Student: This target, a thioredoxin domain-containing protein from Pseudomonadota, has a lone tryptophan, one residue from the end of its chain. Its sequence is: MVRMNTPEASLGFKAPPFSIEFGGSMYSLSSVAGPSGTLVMFICNHCPYVKQIVRQLSKDVKLMQERGIGVVAVMPNDVSSYPEDSPEKMADFAQEYGFSFPYIYDADQRIAASYGAVCTPDFFGFDRNLELQYRGQFIDLASGTHDLLDAMLEIAGGRKVSRKQKPSIGCSIKWK

The starting binder is a nanobody, numbered sequentially along its chain: EVQLVESGGGLVQAGGSLRLSCVASGIDISESPMAWYRQPPGNERDWVATIVGDKKFYADSVKGRFTVSRDNAKNTLYLQMNSLEPEDTATYYCWDYSNAIWGQGTLVTVSS

Predicted complex (target, then binder):
Amino acid sequence: MVRMNTPEASLGFKAPPFSIEFGGSMYSLSSVAGPSGTLVMFICNHCPYVKQIVRQLSKDVKLMQERGIGVVAVMPNDVSSYPEDSPEKMADFAQEYGFSFPYIYDADQRIAASYGAVCTPDFFGFDRNLELQYRGQFIDLASGTHDLLDAMLEIAGGRKVSRKQKPSIGCSIKWK
Amino acid sequence: EVQLVESGGGLVQAGGSLRLSCVASGIDISESPMAWYRQPPGNERDWVATIVGDKKFYADSVKGRFTVSRDNAKNTLYLQMNSLEPEDTATYYCWDYSNAIWGQGTLVTVSS
């Protein structure tokens, strides 16, 4: 496991479009985007940093969705080297943790590349204009503050994110 | 001081070619994800290409025409742009994902 911190958010970065077929369905940025904002997050099944937060993440995302935030999770890893991240295991993971959002396989790793994702978990919070307003940690372990949730609720209300954005810490993406 | 400096922009006729350079100082880019973005006049910044190690990714609009590369000995990222179209007119920016730093940009104008 290679630990990696996310970089500072490039505020205003426009969400790169994507269109991908997975599990017999088509997923695109436009189809997953929400009227109040959009969360694109990079996660995987094997990473301890994801496992540590995924139960609470699933709960917090439901609160975001109630406020009009569209949500998609993207698994970016090379599954030949990391079979725990396979599409079959992704379906099991989503069911186990009750995902209310699509969890899609970025098989050619183009989504991860275009977003500049570096690890799992890596969270990209976009406003209603698909411009980046948050890139940082899920939760501040020292204070117990749900940094991602608080940021996405501010975004949903049409406000600027008010907190300093601290890095997410995760496992480096496994590039083919 | 970490710094990215782009160069190589200019005016070019449609169908022409340009090579952009991005020289990094204060960091070693051989291990960093690096990218090219562009901002058309009056518009938002768009992703163009990314290099991670030896792997290269391209936006659909430039695939087959543009090539991203780097020379680790010169600590430099390149963008070779061929078969340029007026829609490629933009300020082109080099981006280092690990340090969250943009270069100053270099303007490319493609005349019809």
């Amino acid at each position: 496991m290679v630990r990696m911190n996310t970089p500072e958010a490039s505020l205003g970065f426009k969400a790169p479009p994507f269109s991908i077929e997975f599990g017999g369905s088509m997923y695109s940025l436009s189809s997953v985007a929400g009227p109040s904002g959009t969360l694109v997050m990079f996660i995987c099944n094997h990473c301890p940093y994801v496992k540590q937060i995924v139960r609470q993440l699933s709960k917090d995302v439901k609160l975001m969705q109630e406020r009009g935030i569209g949500v998609v999770a993207v698994m970016p890893n090379d599954v030949s080297s990391y079979p725990e991240d396979s599409p079959e295991k992704m379906a099991d993971f989503a069911q186990e943790y009750g995902f209310s959002f699509p969890y899609i396989y970025d098989a050619d790793q183009r989504i991860a590349a275009s977003y500049g994702a570096v690890c799992t978990p890596d969270f990209f919070g976009f406003d209603r204009n698909l411009e980046l307003q948050y890139r940082g940690q899920f939760i501040d372990l020292a204070s117990g503050t749900h940094d991602l949730l608080d940021a996405m609720l501010e975004i949903a209300g049409g406000r600027k994110v008010s907190r300093k954005q601290k890095p997410s810490i995760g496992c480096s993406i496994k590039w083919k | 001081e970490v710094q990215l400096v782009e160069s190589g922009g200019g005016l070019v006729q449609a169908g022409g070619s340009l090579r952009l350079s991005c020289v990094a100082s204060g960091i070693d880019i051989s291990e960093s994800p690096m990218a090219w973005y562009r901002q058309p006049p009056g518009n938002e910044r768009d992703w163009v290409a990314t290099i991670v190690g030896d792997k290269k990714f391209y936006a659909d609009s430039v695939k087959g025409r543009f090539t991203v590369s780097r020379d680790n000995a010169k600590n430099t990222l390149y963008l070779q742009m061929n078969s340029l179209e007026p829609e490629d007119t933009a300020t082109y920016y080099c981006w280092d994902y690990s340090n969250a730093i943009w270069g100053q940009g270099t303007l490319v104008t493609v005349s019809s």

Tutor: That tryptophan offers a broad, flat ring for side chains to lie against. The structures and outcomes we discuss all come from prediction, and no binding has been measured. Each trial mutates the baseline, the best design so far, which at the outset has no reliable pose on the target.

Student: Is the predicted effect of V52M, in the binder's CDR2, positive, negative or null for affinity?

Tutor: Negative. Methionine is longer and more flexible than valine, but neither version docks convincingly, so contacts cannot tell us why.

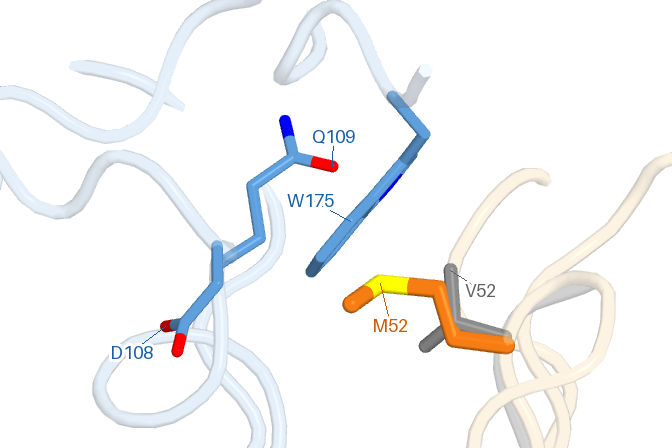
V52M near target D108, Q109 and W175, with the old binder laid onto the new pose, the old side chain gray, the new one orange and target residues blue. Dashes in these pictures mark polar contacts in a single prediction; the text goes by what most predictions agree on, which may be fewer bonds.

Student: Does V52I give better predicted affinity than the baseline has?

Tutor: No, poorer. Isoleucine keeps valine's branching and adds just one carbon, and the pose stays unresolved.

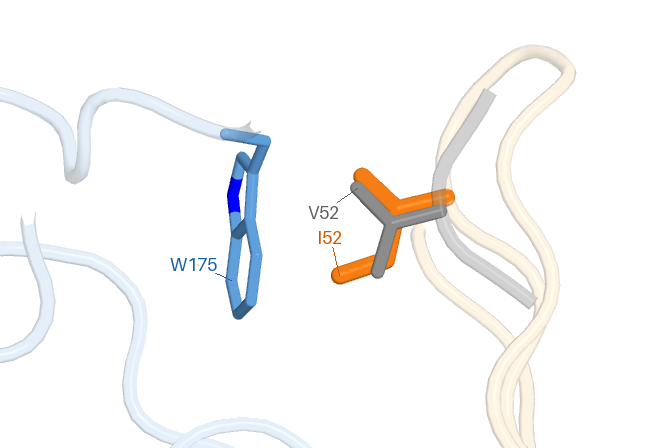
V52I beside target W175.

Student: Is the F57H variant, also in CDR2, expected to bind more tightly than the baseline?

Tutor: No, less tightly. Histidine brings a smaller, more polar ring, though there is no trustworthy interface in which to judge it.

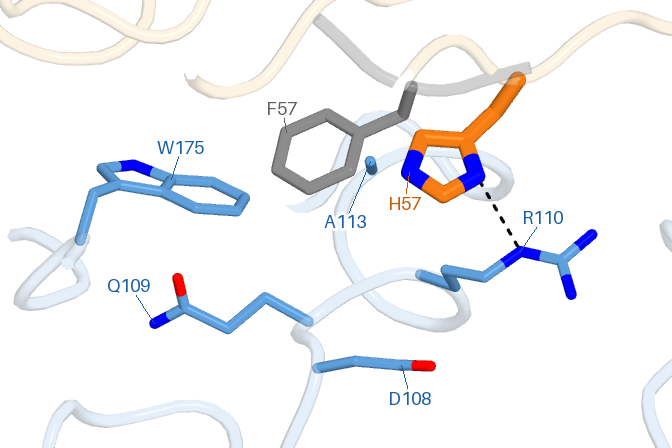
F57H with target D108, Q109, R110, A113 and W175.

Student: Which way does F57Y move the computed affinity?

Tutor: Down. It keeps the ring and adds a hydroxyl, and the binder's placement remains uncertain.

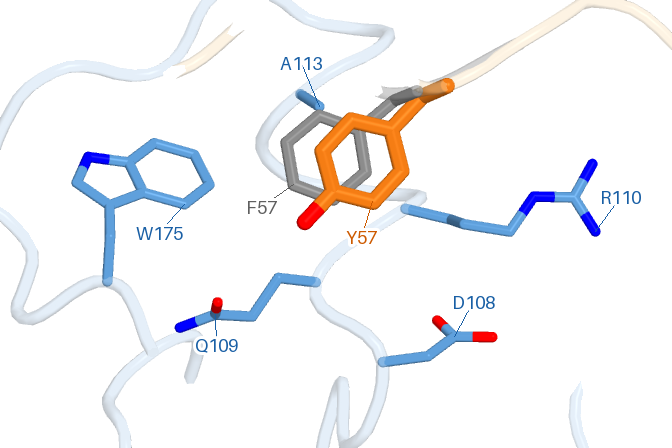
F57Y with target D108, Q109, R110, A113 and W175.

Student: Does T50S, in the same loop, improve predicted affinity?

Tutor: No, it is poorer. Serine retains threonine's hydroxyl but lacks its methyl. With no settled pose, I cannot say what that methyl touches.

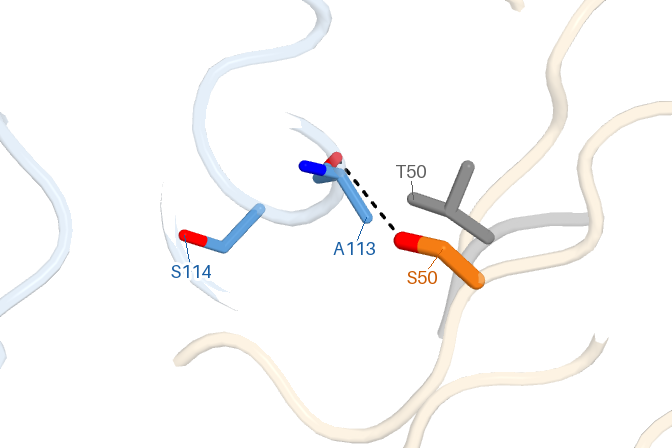
T50S near target A113 and S114.

Student: Is binding modelled as tighter with K55Q, again in CDR2?

Tutor: No, weaker. The mutation shortens the side chain and removes a positive charge, with no dependable contacts before or after.

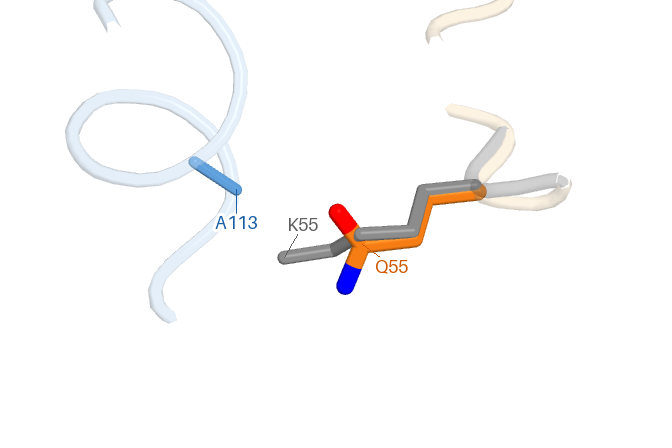
K55Q near target A113, with the old binder laid onto the new pose.

Student: What is the predicted effect of V52W?

Tutor: Negative, and again the docking is unreliable. Valine has now outperformed three larger replacements, which may mean that room is limited.

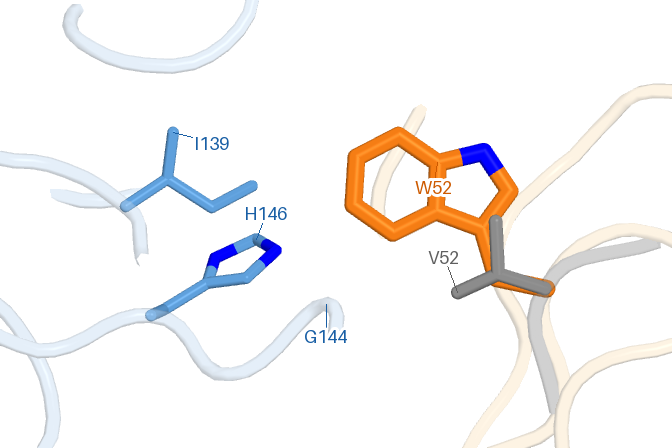
V52W near target I139, G144 and H146, with the old binder laid onto the new pose.

Student: Does F57P give better computed affinity?

Tutor: No, poorer. Proline removes the aromatic ring and constrains the backbone, but no clear pose shows whether either matters. The starting design remains the baseline.

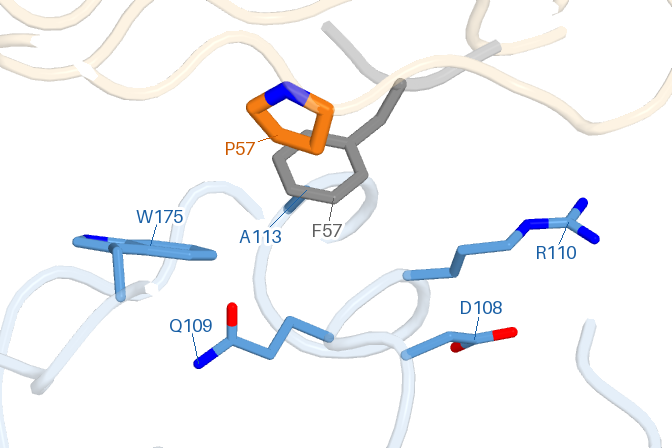
F57P with target D108, Q109, R110, A113 and W175.

Student: Is the Y97F variant, in CDR3, predicted to bind more tightly?

Tutor: Yes, more tightly, and it becomes the baseline. A credible pose now emerges, with F97 resting against target G116 and V118. Glycine lets a ring approach the backbone, and valine offers a nonpolar surface. Tyrosine's hydroxyl may have been costly to bury there.

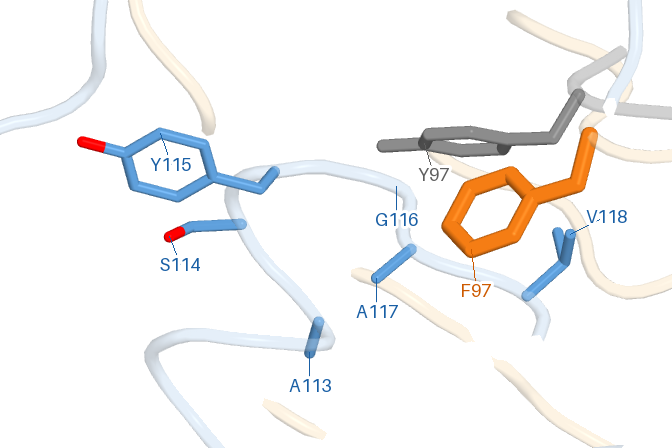
Y97F with target A113, S114, Y115, G116, A117 and V118.

Student: On that baseline, is the predicted effect of K55Y positive, negative or null?

Tutor: Strongly negative. Binder K55 lies along target W175 and K176 and hydrogen-bonds to their backbone. With tyrosine, the pose becomes unreliable. Lysine's flexible carbon chain and charged tip probably suit this spot, perhaps helped by the target's terminal carboxylate.

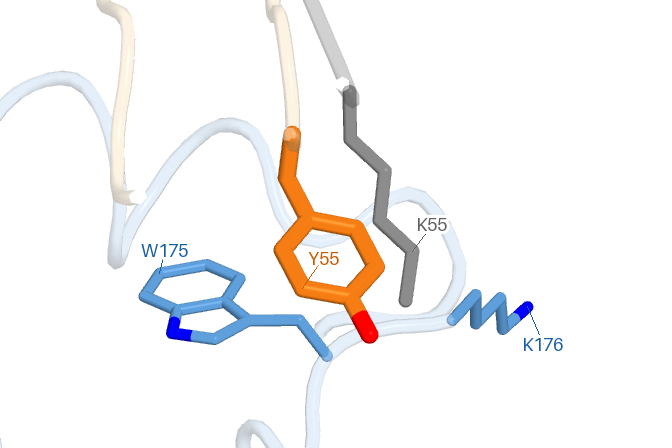
K55Y beside target W175 and K176.

Student: Does S98A, in CDR3, give better predicted affinity?

Tutor: Yes, better, so it is carried forward. Serine and alanine both merely graze target P7, but binder framework residue W102 now packs against target F13. The benefit may be indirect, through a change in how the loop sits.

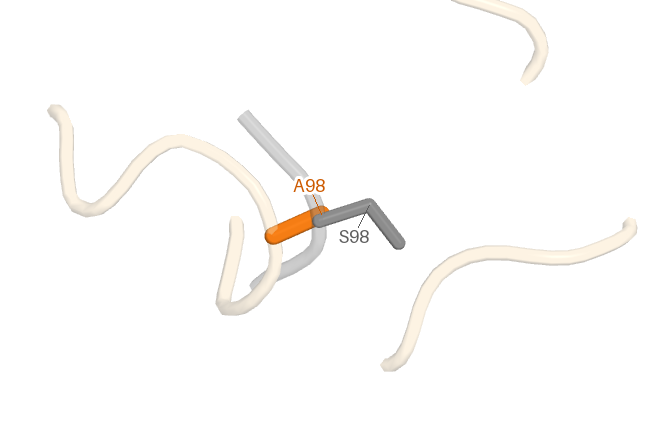
S98A, with no target residue close enough to be drawn.

Student: With Y97F and S98A in place, is K55Q expected to bind more tightly than the baseline?

Tutor: No, far less tightly. Lysine packs against target W175 and K176 here, while glutamine leaves no convincing pose. Both replacements tried remove the charge and the long flexible chain, so either feature could matter.

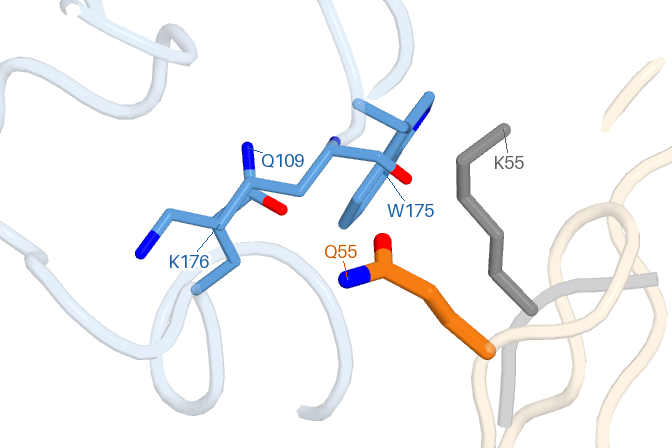
K55Q with target Q109, W175 and K176.

Student: What does N99S, in CDR3, do to computed affinity?

Tutor: The effect is essentially null, and the baseline keeps N99. Both small polar residues only brush target P7, so there seems little to gain or lose.

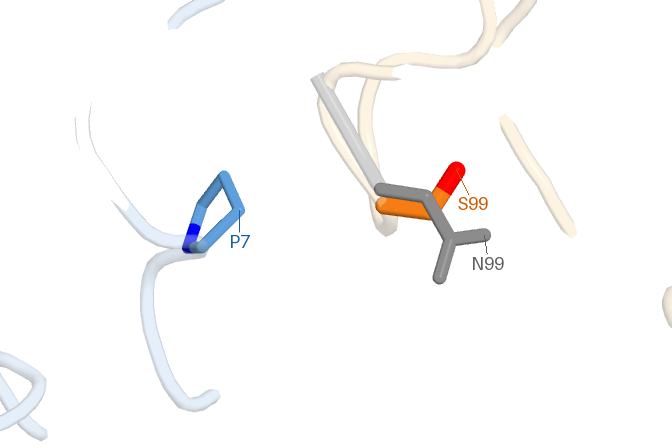
N99S near target P7.

Student: Does F57W give better predicted affinity?

Tutor: Yes, better, and it joins the baseline. Phenylalanine packs against target Q109, A113 and W175. Tryptophan keeps those contacts and adds a hydrogen bond to the backbone of target D108, plausibly from its ring NH. Histidine and tyrosine can donate hydrogen bonds too, so ring size and geometry may count, although those two were tried before there was a reliable pose.

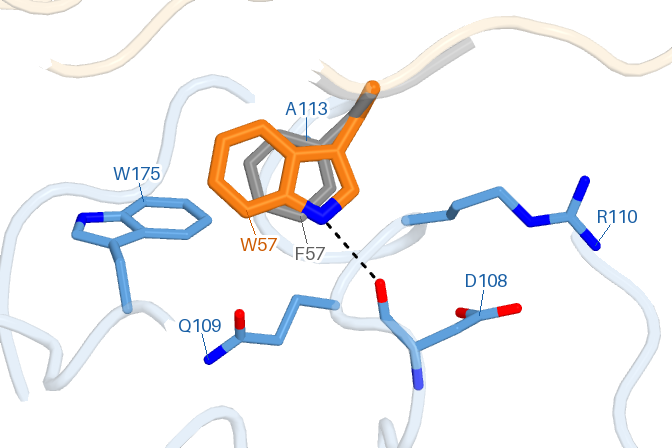
F57W with target D108, Q109, R110, A113 and W175.

Student: Is Y58E, next door, modelled to bind more tightly?

Tutor: No, less tightly. Tyrosine hardly reaches target R110. Glutamate hydrogen-bonds to R110 through the backbone, with no salt bridge, and binder W57 gains packing on R110 too. Meanwhile binder A100 loses its backbone hydrogen bond to target S10. The binder may be shifting, but these contacts do not clearly explain the decline.

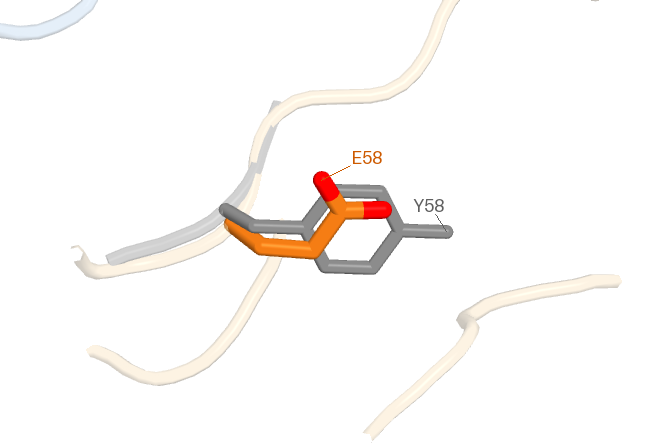
Y58E, with no target residue close enough to be drawn.

Student: Is the predicted effect of W95I, at the base of CDR3, positive, negative or null?

Tutor: About null, so W95 stays. Tryptophan packs against target S10, whereas isoleucine makes no consistent contact. Binder F97 trades target A113 and V118 for Y115, and the bond from A100 to S10 disappears. Evidently the model tolerates some rearrangement here.

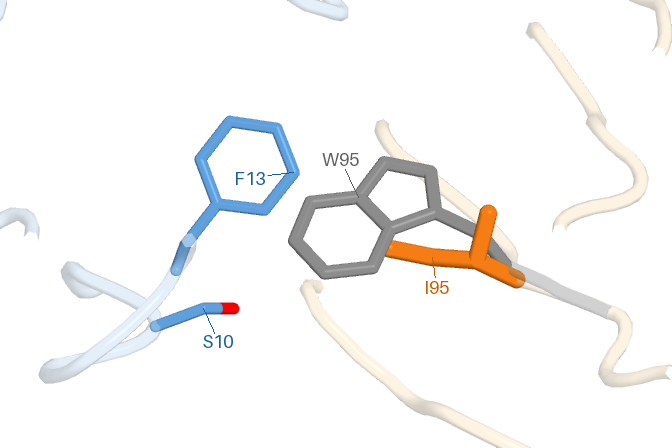
W95I with target S10 and F13.

Student: Does A100Q, in CDR3, give better expected affinity?

Tutor: No, much poorer. Both residues pack against target P7, but glutamine loses the backbone hydrogen bond to S10, and binder F97 leaves target A113. Binder W57 gains packing on target R110, and Y58 a backbone hydrogen bond to it. W95I loses those same contacts at little cost, so they cannot be the whole explanation. Glutamine may simply be too bulky or polar beside P7.

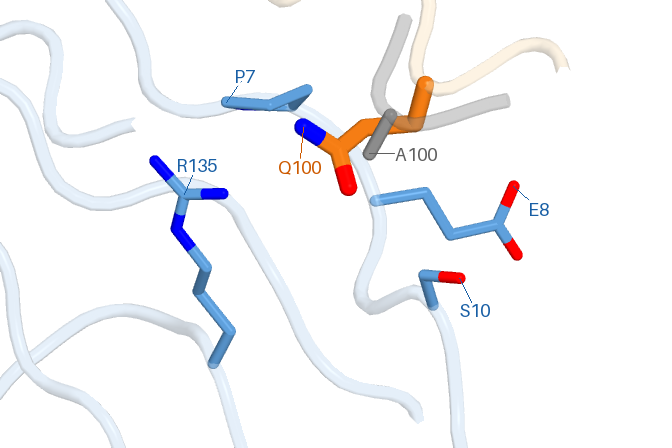
A100Q with target P7, E8, S10 and R135.

Student: Is the T50G variant predicted to bind more tightly?

Tutor: No, far less tightly. Threonine packs against target A113 and hydrogen-bonds to its backbone. Glycine has no side chain for either job, and confidence in the pose is lost. Serine's earlier decline suggests that the methyl matters as well as the hydroxyl.

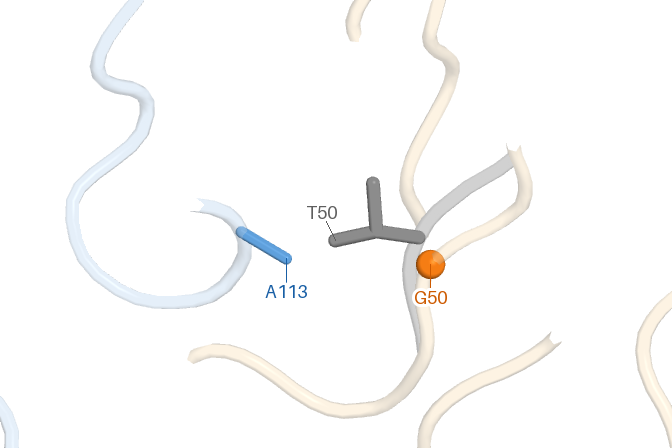
T50G beside target A113.

Student: Which design is best overall?

Tutor: The one carrying Y97F, S98A and F57W. It is predicted to bind far better than the start, with moderate confidence in its interface. Its sequence is: EVQLVESGGGLVQAGGSLRLSCVASGIDISESPMAWYRQPPGNERDWVATIVGDKKWYADSVKGRFTVSRDNAKNTLYLQMNSLEPEDTATYYCWDFANAIWGQGTLVTVSS

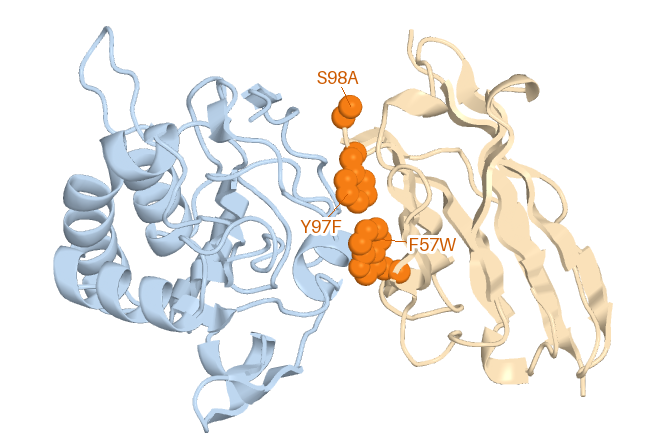
The whole final complex, with the target pale blue, the binder pale orange and the side chains that differ from the start as orange spheres.

Student: What does this target want from a binder?

Tutor: The predictions favor covering the helix around target A113 and the nearby W175 with aromatic rings, backed by hydrogen bonds to the target's backbone. In the binder, that means a nonpolar ring at 97, which in the final design touches target A113, G116, V118 and W175, and tryptophan at 57, reaching D108. They also favor threonine at 50 against A113, compact valine at 52 against W175, lysine at 55 at the chain's end, and small alanines at 98 and 100, near target P7.

The framework contributes too, though no trial tests it. Binder Y37 and W102 pack against target F13 and hydrogen-bond to S114 and S10, respectively, while W47 covers R110, A113 and S114. Binder E44 and D60 form salt bridges with target K14 and R110.

Binder positions 95 and 99 tolerate the one substitution tried at each. The predictions argue against a ring hydroxyl at 97, enlarging 52, histidine, tyrosine or proline at 57, and glutamate at 58. Above all, they favor avoiding glycine at 50, glutamine at 100 and the loss of lysine at 55.